Antibody swaps against a bacterial pyruvate:ferredoxin oxidoreductase core domain-containing protein

Target sequence: MQEGGLEKHNLVLQKKYARIESREQRWEGLFAKDAEVILVAYGTMSRIARSAIRRLRAKGRNVGLIRPITLWPFPRKIFERVKSVGSRVKFLVVEMSYGQMLEDVLLAVNGKFPVEFLGRAGGGIPGEDEIIEKVTKGY

Starting antibody, with its heavy (HC) and light (LC) variable domains each numbered sequentially: VH: EVQLQQSGAELVRPGALVKLSCKASGFINGNYIIHWVKQRPEQGLEWIGWIYIGEGDTIYDPRFRGKASITADTSSNTAYLQLSSLTSEDAAVYYCATLALRSDAAQSYWGQGTTLTVSA VL: DIQMTQSPSSLFASLGGKVTITCKASQDINKYLAWFQHKPGKGPRLLIHYASNLQPGIPSRFSGSGSGRDYSFSISNLEPEDIATYYCLQSNSSYTFGGGTKLEIK

All structures and binding effects here are computed by a model rather than measured.

1. Should LC Tyr32→Trp with LC Tyr95→Thr be considered a gain-of-binding candidate? No, predicted binding falls far below that of the starting design, which remains the running best. LC Tyr32 only grazes target Leu71 and Trp72, while LC Tyr95 rests against target Gln100. The candidate cannot be placed reliably, so either the larger ring at 32 or the missing ring at 95 could be responsible.

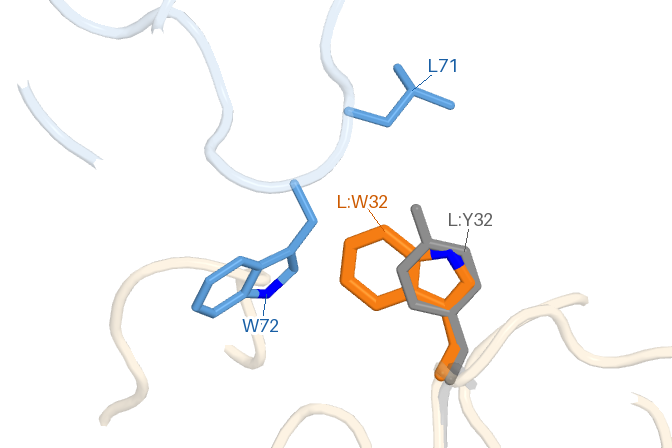
LC Tyr32→Trp is overlaid on the earlier pose near target Leu71 and Trp72, with the old side chain gray, the new one orange and target residues blue. Dashes in these pictures mark polar contacts in a single prediction; some don't hold up in repeat predictions, and the text doesn't count them.

2. Would you expect HC Ile33→Ser with HC Ser103→Trp to destabilise the complex? Yes, it is predicted to be much less stable. HC Ile33 covers target Leu102, Glu103 and Leu106, and HC Ser103 makes a backbone hydrogen bond to target Asp104. No dependable pose emerges. Serine may leave the leucines uncovered, or tryptophan may crowd the loop.

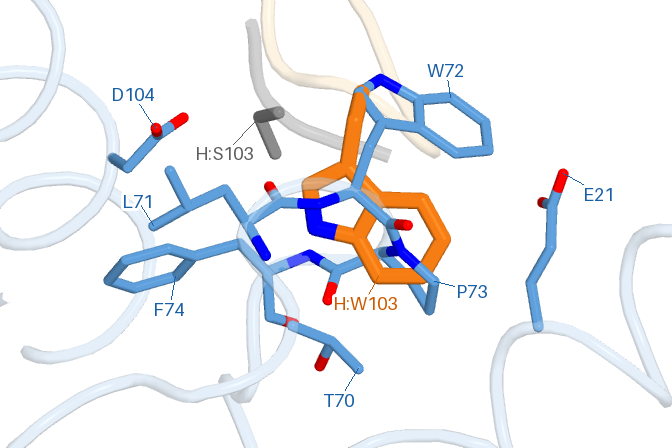
HC Ser103→Trp is overlaid on the earlier pose near target Trp72, Phe74 and Asp104.

3. Does HC Leu99→Ile damage binding to the target? It does; predicted binding suffers badly, and the pose becomes uncertain. The leucine hardly meets target Glu103, so contacts do not explain this. Isoleucine branches closer to the backbone and may disturb the shape of CDR-H3.

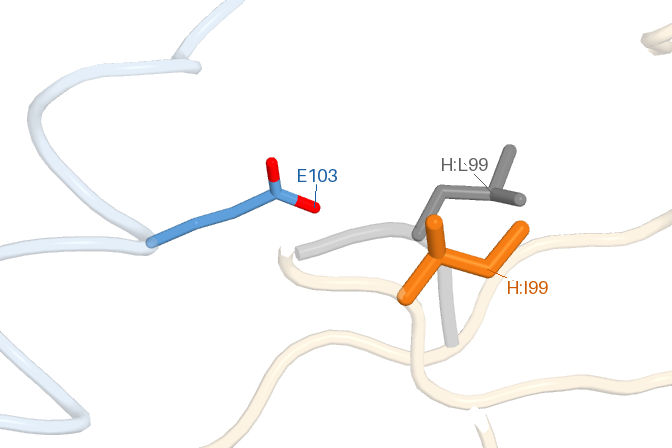
HC Leu99→Ile is shown beside target Glu103.

4. Is binding preserved, improved or reduced following HC Ile33→Val with LC Ser94→Ala? It is predicted to be preserved, and the running best stands. The shorter valine keeps target Leu102 and Glu103 but no longer reaches Leu106. The alanine retains serine's contact with target Tyr98 and its backbone hydrogen bond to Gln100, which needs no hydroxyl. Small new HC contacts elsewhere may offset the loss.

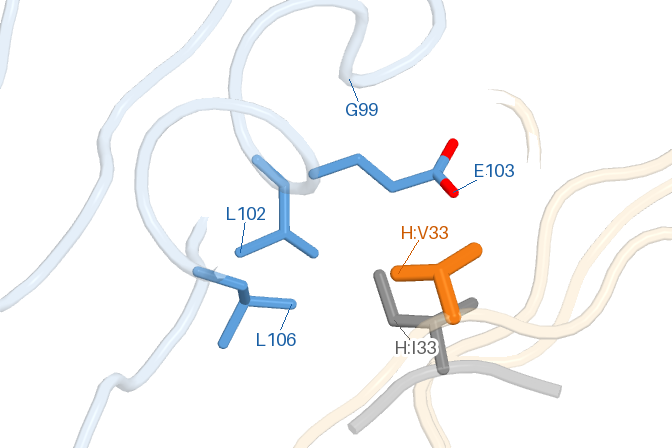
HC Ile33→Val is shown with target Leu102, Glu103 and Leu106.

5. Should HC Asn31→Gln with HC Asp104→Pro count as a gain-of-binding candidate? Yes, predicted binding improves, and both swaps enter the running best. In CDR-H1, asparagine only brushes target Leu106 and Gly111, whereas the longer glutamine hydrogen-bonds to the backbone of target Phe113. The proline stays against target Trp72 but gives up aspartate's contact with Pro73 and its salt bridge to Arg76. Meanwhile, HC Arg102 forms a salt bridge with target Asp104. The new bonds or a stiffer CDR-H3 could explain the gain, but neither swap is tested alone.

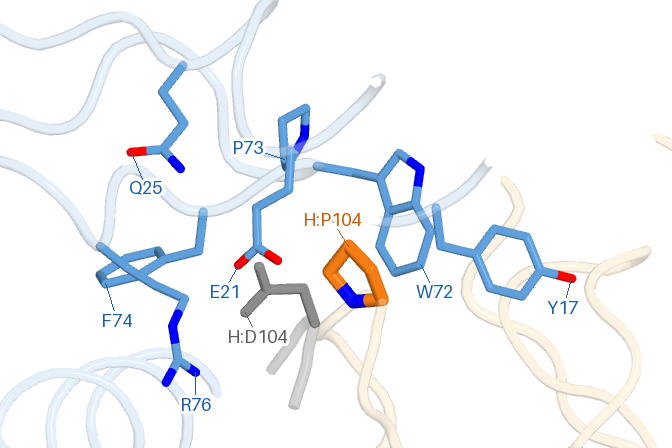
HC Asp104→Pro is shown with target Trp72, Pro73 and Arg76.

6. Would you expect HC Tyr52→Val to destabilise the complex? Yes, the model predicts a large loss of stability. This CDR-H2 tyrosine lies across target Leu102, Leu106 and Val115 and hydrogen-bonds to the Val115 backbone. Valine scarcely reaches the leucines and has no hydroxyl, and the bond from HC Gln31 to target Phe113 disappears too. The site seems to need both reach and a polar tip.

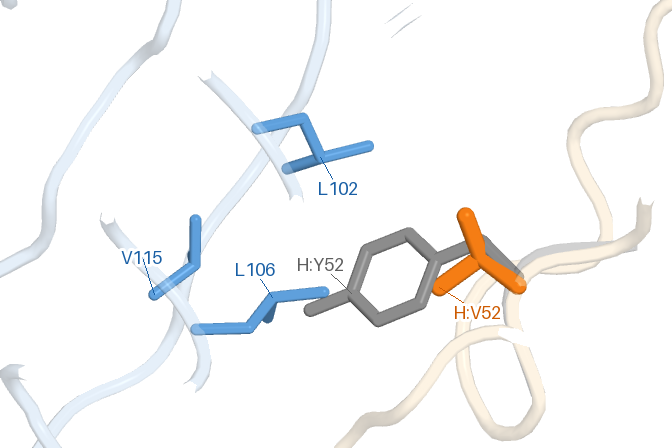
HC Tyr52→Val is shown with target Leu102, Leu106 and Val115.

7. Does HC Ile33→Phe with HC Arg102→Ser damage binding? It does; predicted binding is far poorer, with no trustworthy pose. Phenylalanine may be too bulky for isoleucine's place against target Leu102, Glu103 and Leu106. Serine, for its part, cannot reproduce arginine's salt bridge to target Asp104 and offers little surface to Gln100. Either swap could be the cause.

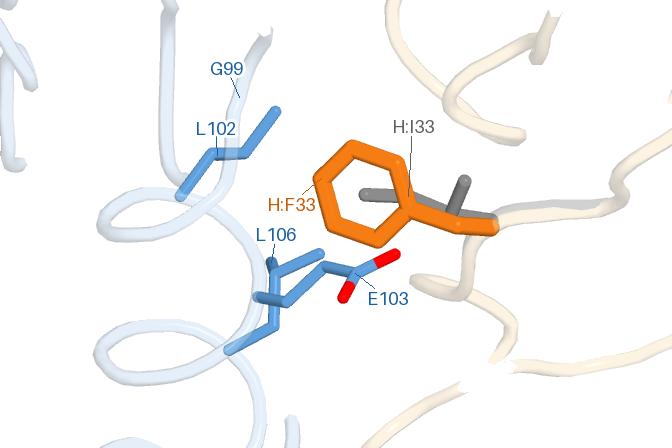
HC Ile33→Phe is overlaid on the earlier pose near target Leu102, Glu103 and Leu106.

8. Is binding preserved, improved or reduced following HC Gln31→Gly with HC Tyr52→Leu? It is predicted to be sharply reduced. Glycine loses the hydrogen bond to target Phe113. Leucine still covers target Leu102 and Leu106, but loses both the contact and the hydrogen bond with Val115. Hydrophobic contact alone appears insufficient here, although the two swaps cannot be separated.

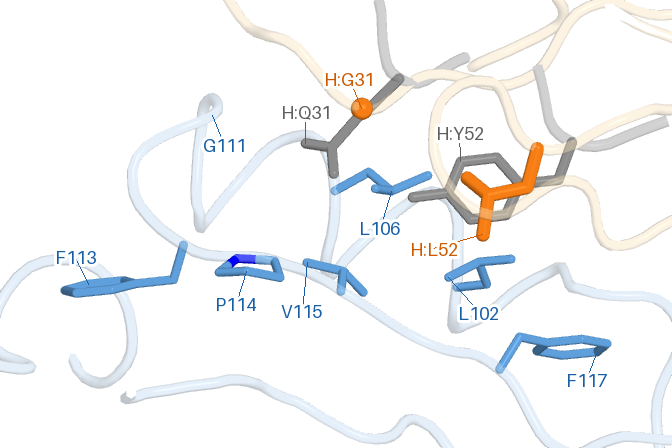
HC Tyr52→Leu and HC Gln31→Gly are shown with target Leu102, Leu106, Phe113 and Val115.

9. Should LC Pro56→Trp be considered a gain-of-binding candidate? No, predicted binding is about the same, and the swap is not kept. In CDR-L2, proline skims target Asn10 and Gln14, and tryptophan leans on both more fully. These polar helix residues probably offer a large hydrophobic ring little reward.

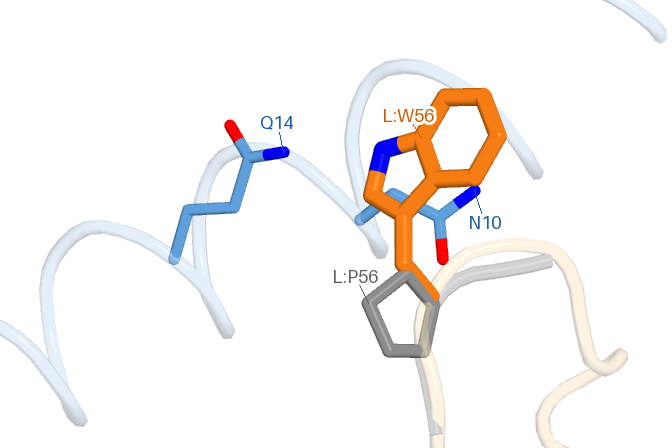
LC Pro56→Trp is shown with target Asn10 and Gln14.

10. Would you expect HC Tyr52→Trp with LC Tyr50→Phe to destabilise the complex? Yes, its predicted stability drops steeply. Tryptophan keeps target Leu102, Leu106 and Val115 and extends to Glu116 and Phe117, yet the hydrogen bonds to the target's Val115 and Phe113 backbones both vanish. LC Phe50 meets target Trp72 as tyrosine does. The HC swap is therefore the likelier cause, suggesting that extra surface cannot replace those bonds.

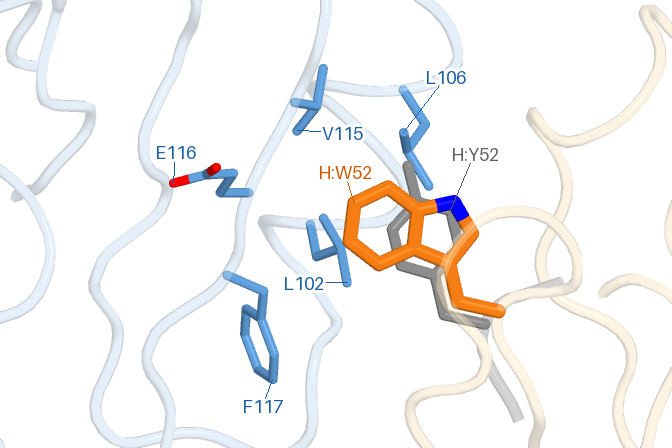
HC Tyr52→Trp is shown with target Leu102, Leu106, Val115, Glu116 and Phe117.

11. Does LC Asn53→Tyr damage binding? It doesn't; predicted binding improves, and this becomes the running best. In CDR-L2, asparagine now touches only target Tyr17, while tyrosine spans Tyr17 and Trp72. Nearby LC Leu54 and Gln55 gain backbone hydrogen bonds to target Gln14 and Asn10. A ring plausibly suits this aromatic patch, and the gain comes even though HC Arg102 loses its salt bridge.

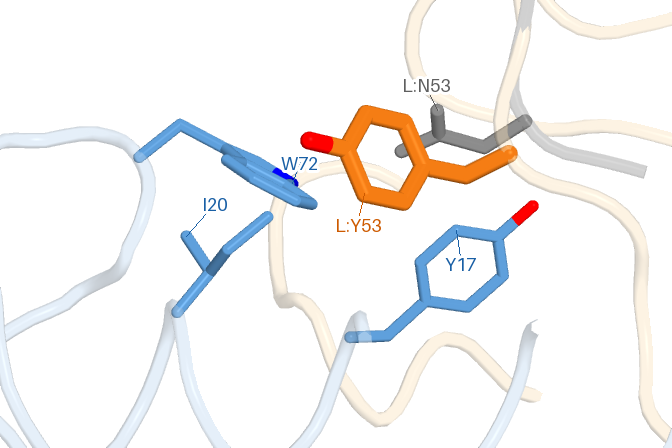
LC Asn53→Tyr is shown with target Tyr17, Ile20 and Trp72.

12. Is binding preserved, improved or reduced following HC Arg102→Leu with LC Ser94→Gly? It is predicted to improve, and both swaps join the running best. Arginine, by now, just rests on target Gln100. Leucine nestles among target Leu71, Phe74, Gln100 and Asp104, and its backbone hydrogen-bonds to Phe74 and Asp104. The glycine gives up the bond to target Gln100 and most contact with Tyr98. Filling a partly hydrophobic site is a plausible source of the gain, though glycine's flexibility may contribute.

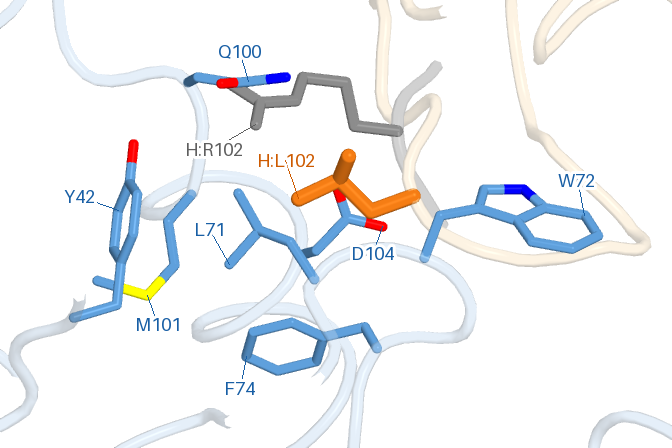
HC Arg102→Leu is shown with target Leu71, Phe74, Gln100 and Asp104.

13. Should HC Leu99→Val with LC Gly94→Ser count as a gain-of-binding candidate? No, it loses predicted binding. Valine keeps the backbone hydrogen bond that leucine now makes to target Glu103, and serine restores contact with target Tyr98. However, HC Asp57, Ile59 and Pro62 lose their respective contacts with target Phe117, Ala121 and Tyr98. Like isoleucine, valine branches near the backbone, which may be unwelcome at HC 99, but the serine could share the blame.

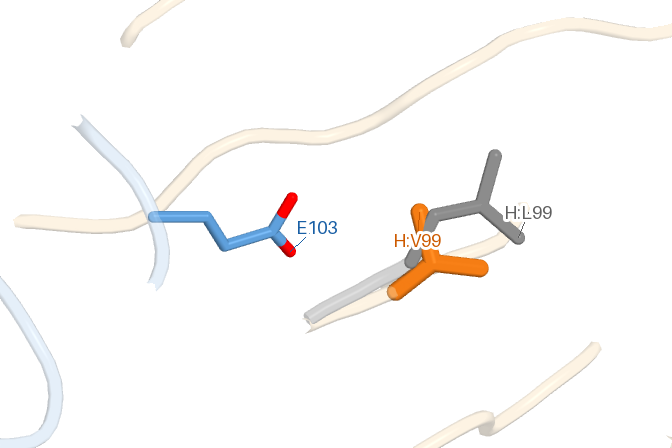
HC Leu99→Val is shown beside target Glu103.

14. Would you expect LC His49→Gln with LC Tyr50→Phe to destabilise the complex? No, predicted stability stays about the same, and neither swap is kept. Glutamine preserves the framework histidine's hydrogen bond to target Trp72, though not its packing, and phenylalanine maintains tyrosine's ring contact there. The LC Tyr50 hydroxyl looks dispensable, which further implicates HC Trp52 in candidate 10.

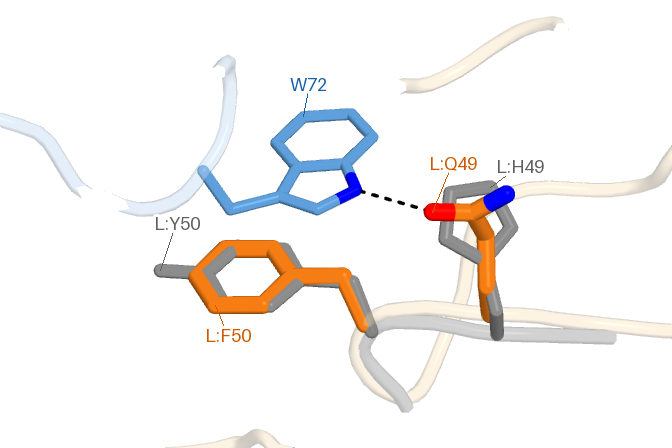
LC His49→Gln and LC Tyr50→Phe are shown with target Trp72.

15. Does HC Gln31→Asn with LC Gly94→Pro damage binding? It does; predicted binding falls heavily, and the model settles on no convincing pose. The shorter asparagine may miss target Phe113, and proline may distort CDR-L3 where glycine passes lightly by target Tyr98. Since the starting design finds a pose with HC Asn31, proline is the stronger suspect.

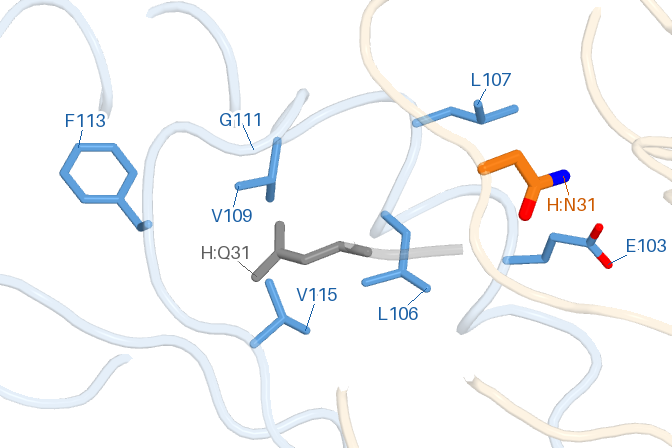
HC Gln31→Asn is overlaid on the earlier pose near target Leu106, Gly111 and Phe113.

Candidate 12 is the best overall, with a confidently modelled interface and far better predicted binding than the start. It carries HC Asn31→Gln, HC Arg102→Leu, HC Asp104→Pro, LC Asn53→Tyr and LC Ser94→Gly.

Final sequence: VH: EVQLQQSGAELVRPGALVKLSCKASGFINGQYIIHWVKQRPEQGLEWIGWIYIGEGDTIYDPRFRGKASITADTSSNTAYLQLSSLTSEDAAVYYCATLALLSPAAQSYWGQGTTLTVSA VL: DIQMTQSPSSLFASLGGKVTITCKASQDINKYLAWFQHKPGKGPRLLIHYASYLQPGIPSRFSGSGSGRDYSFSISNLEPEDIATYYCLQSNSGYTFGGGTKLEIK

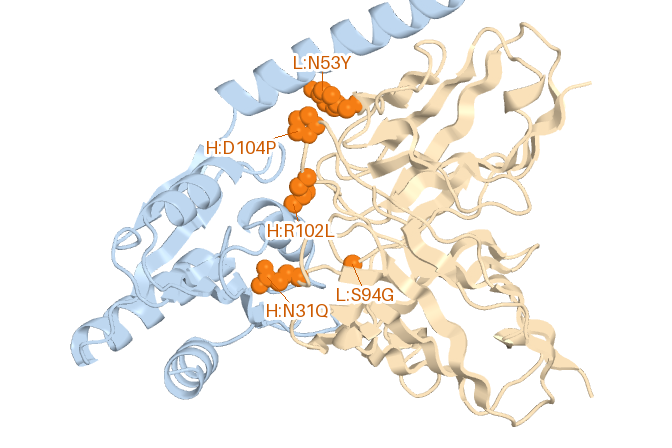
The final complex shows the target in pale blue and the binder in pale orange, with side chains that differ from the start as orange spheres.

On the target surface around Leu102, Leu106 and Val115, the predictions favor tyrosine at HC 52, which combines hydrophobic cover with a hydrogen bond to the target backbone. Beside it, they favor a medium aliphatic residue at HC 33 and glutamine at HC 31, long enough to reach target Phe113. HC Trp50 and Ile59, never varied, cover the adjoining target Tyr98 and Phe117.

Around target Tyr17, Leu71, Trp72 and Phe74, they favor rings at LC 50 and 53 and a hydrogen-bonding side chain at LC 49. The best design also puts leucine and proline at HC 102 and 104 in place of charged residues, and a small residue at LC 94, though each arrives in a paired swap.

The predictions argue against replacing HC Tyr52 or putting isoleucine at HC 99. More tentatively, they disfavor valine at HC 99, serine or phenylalanine at HC 33, tryptophan at HC 103 and proline at LC 94. Extra bulk against the target's polar Asn10 and Gln14 brings no predicted benefit.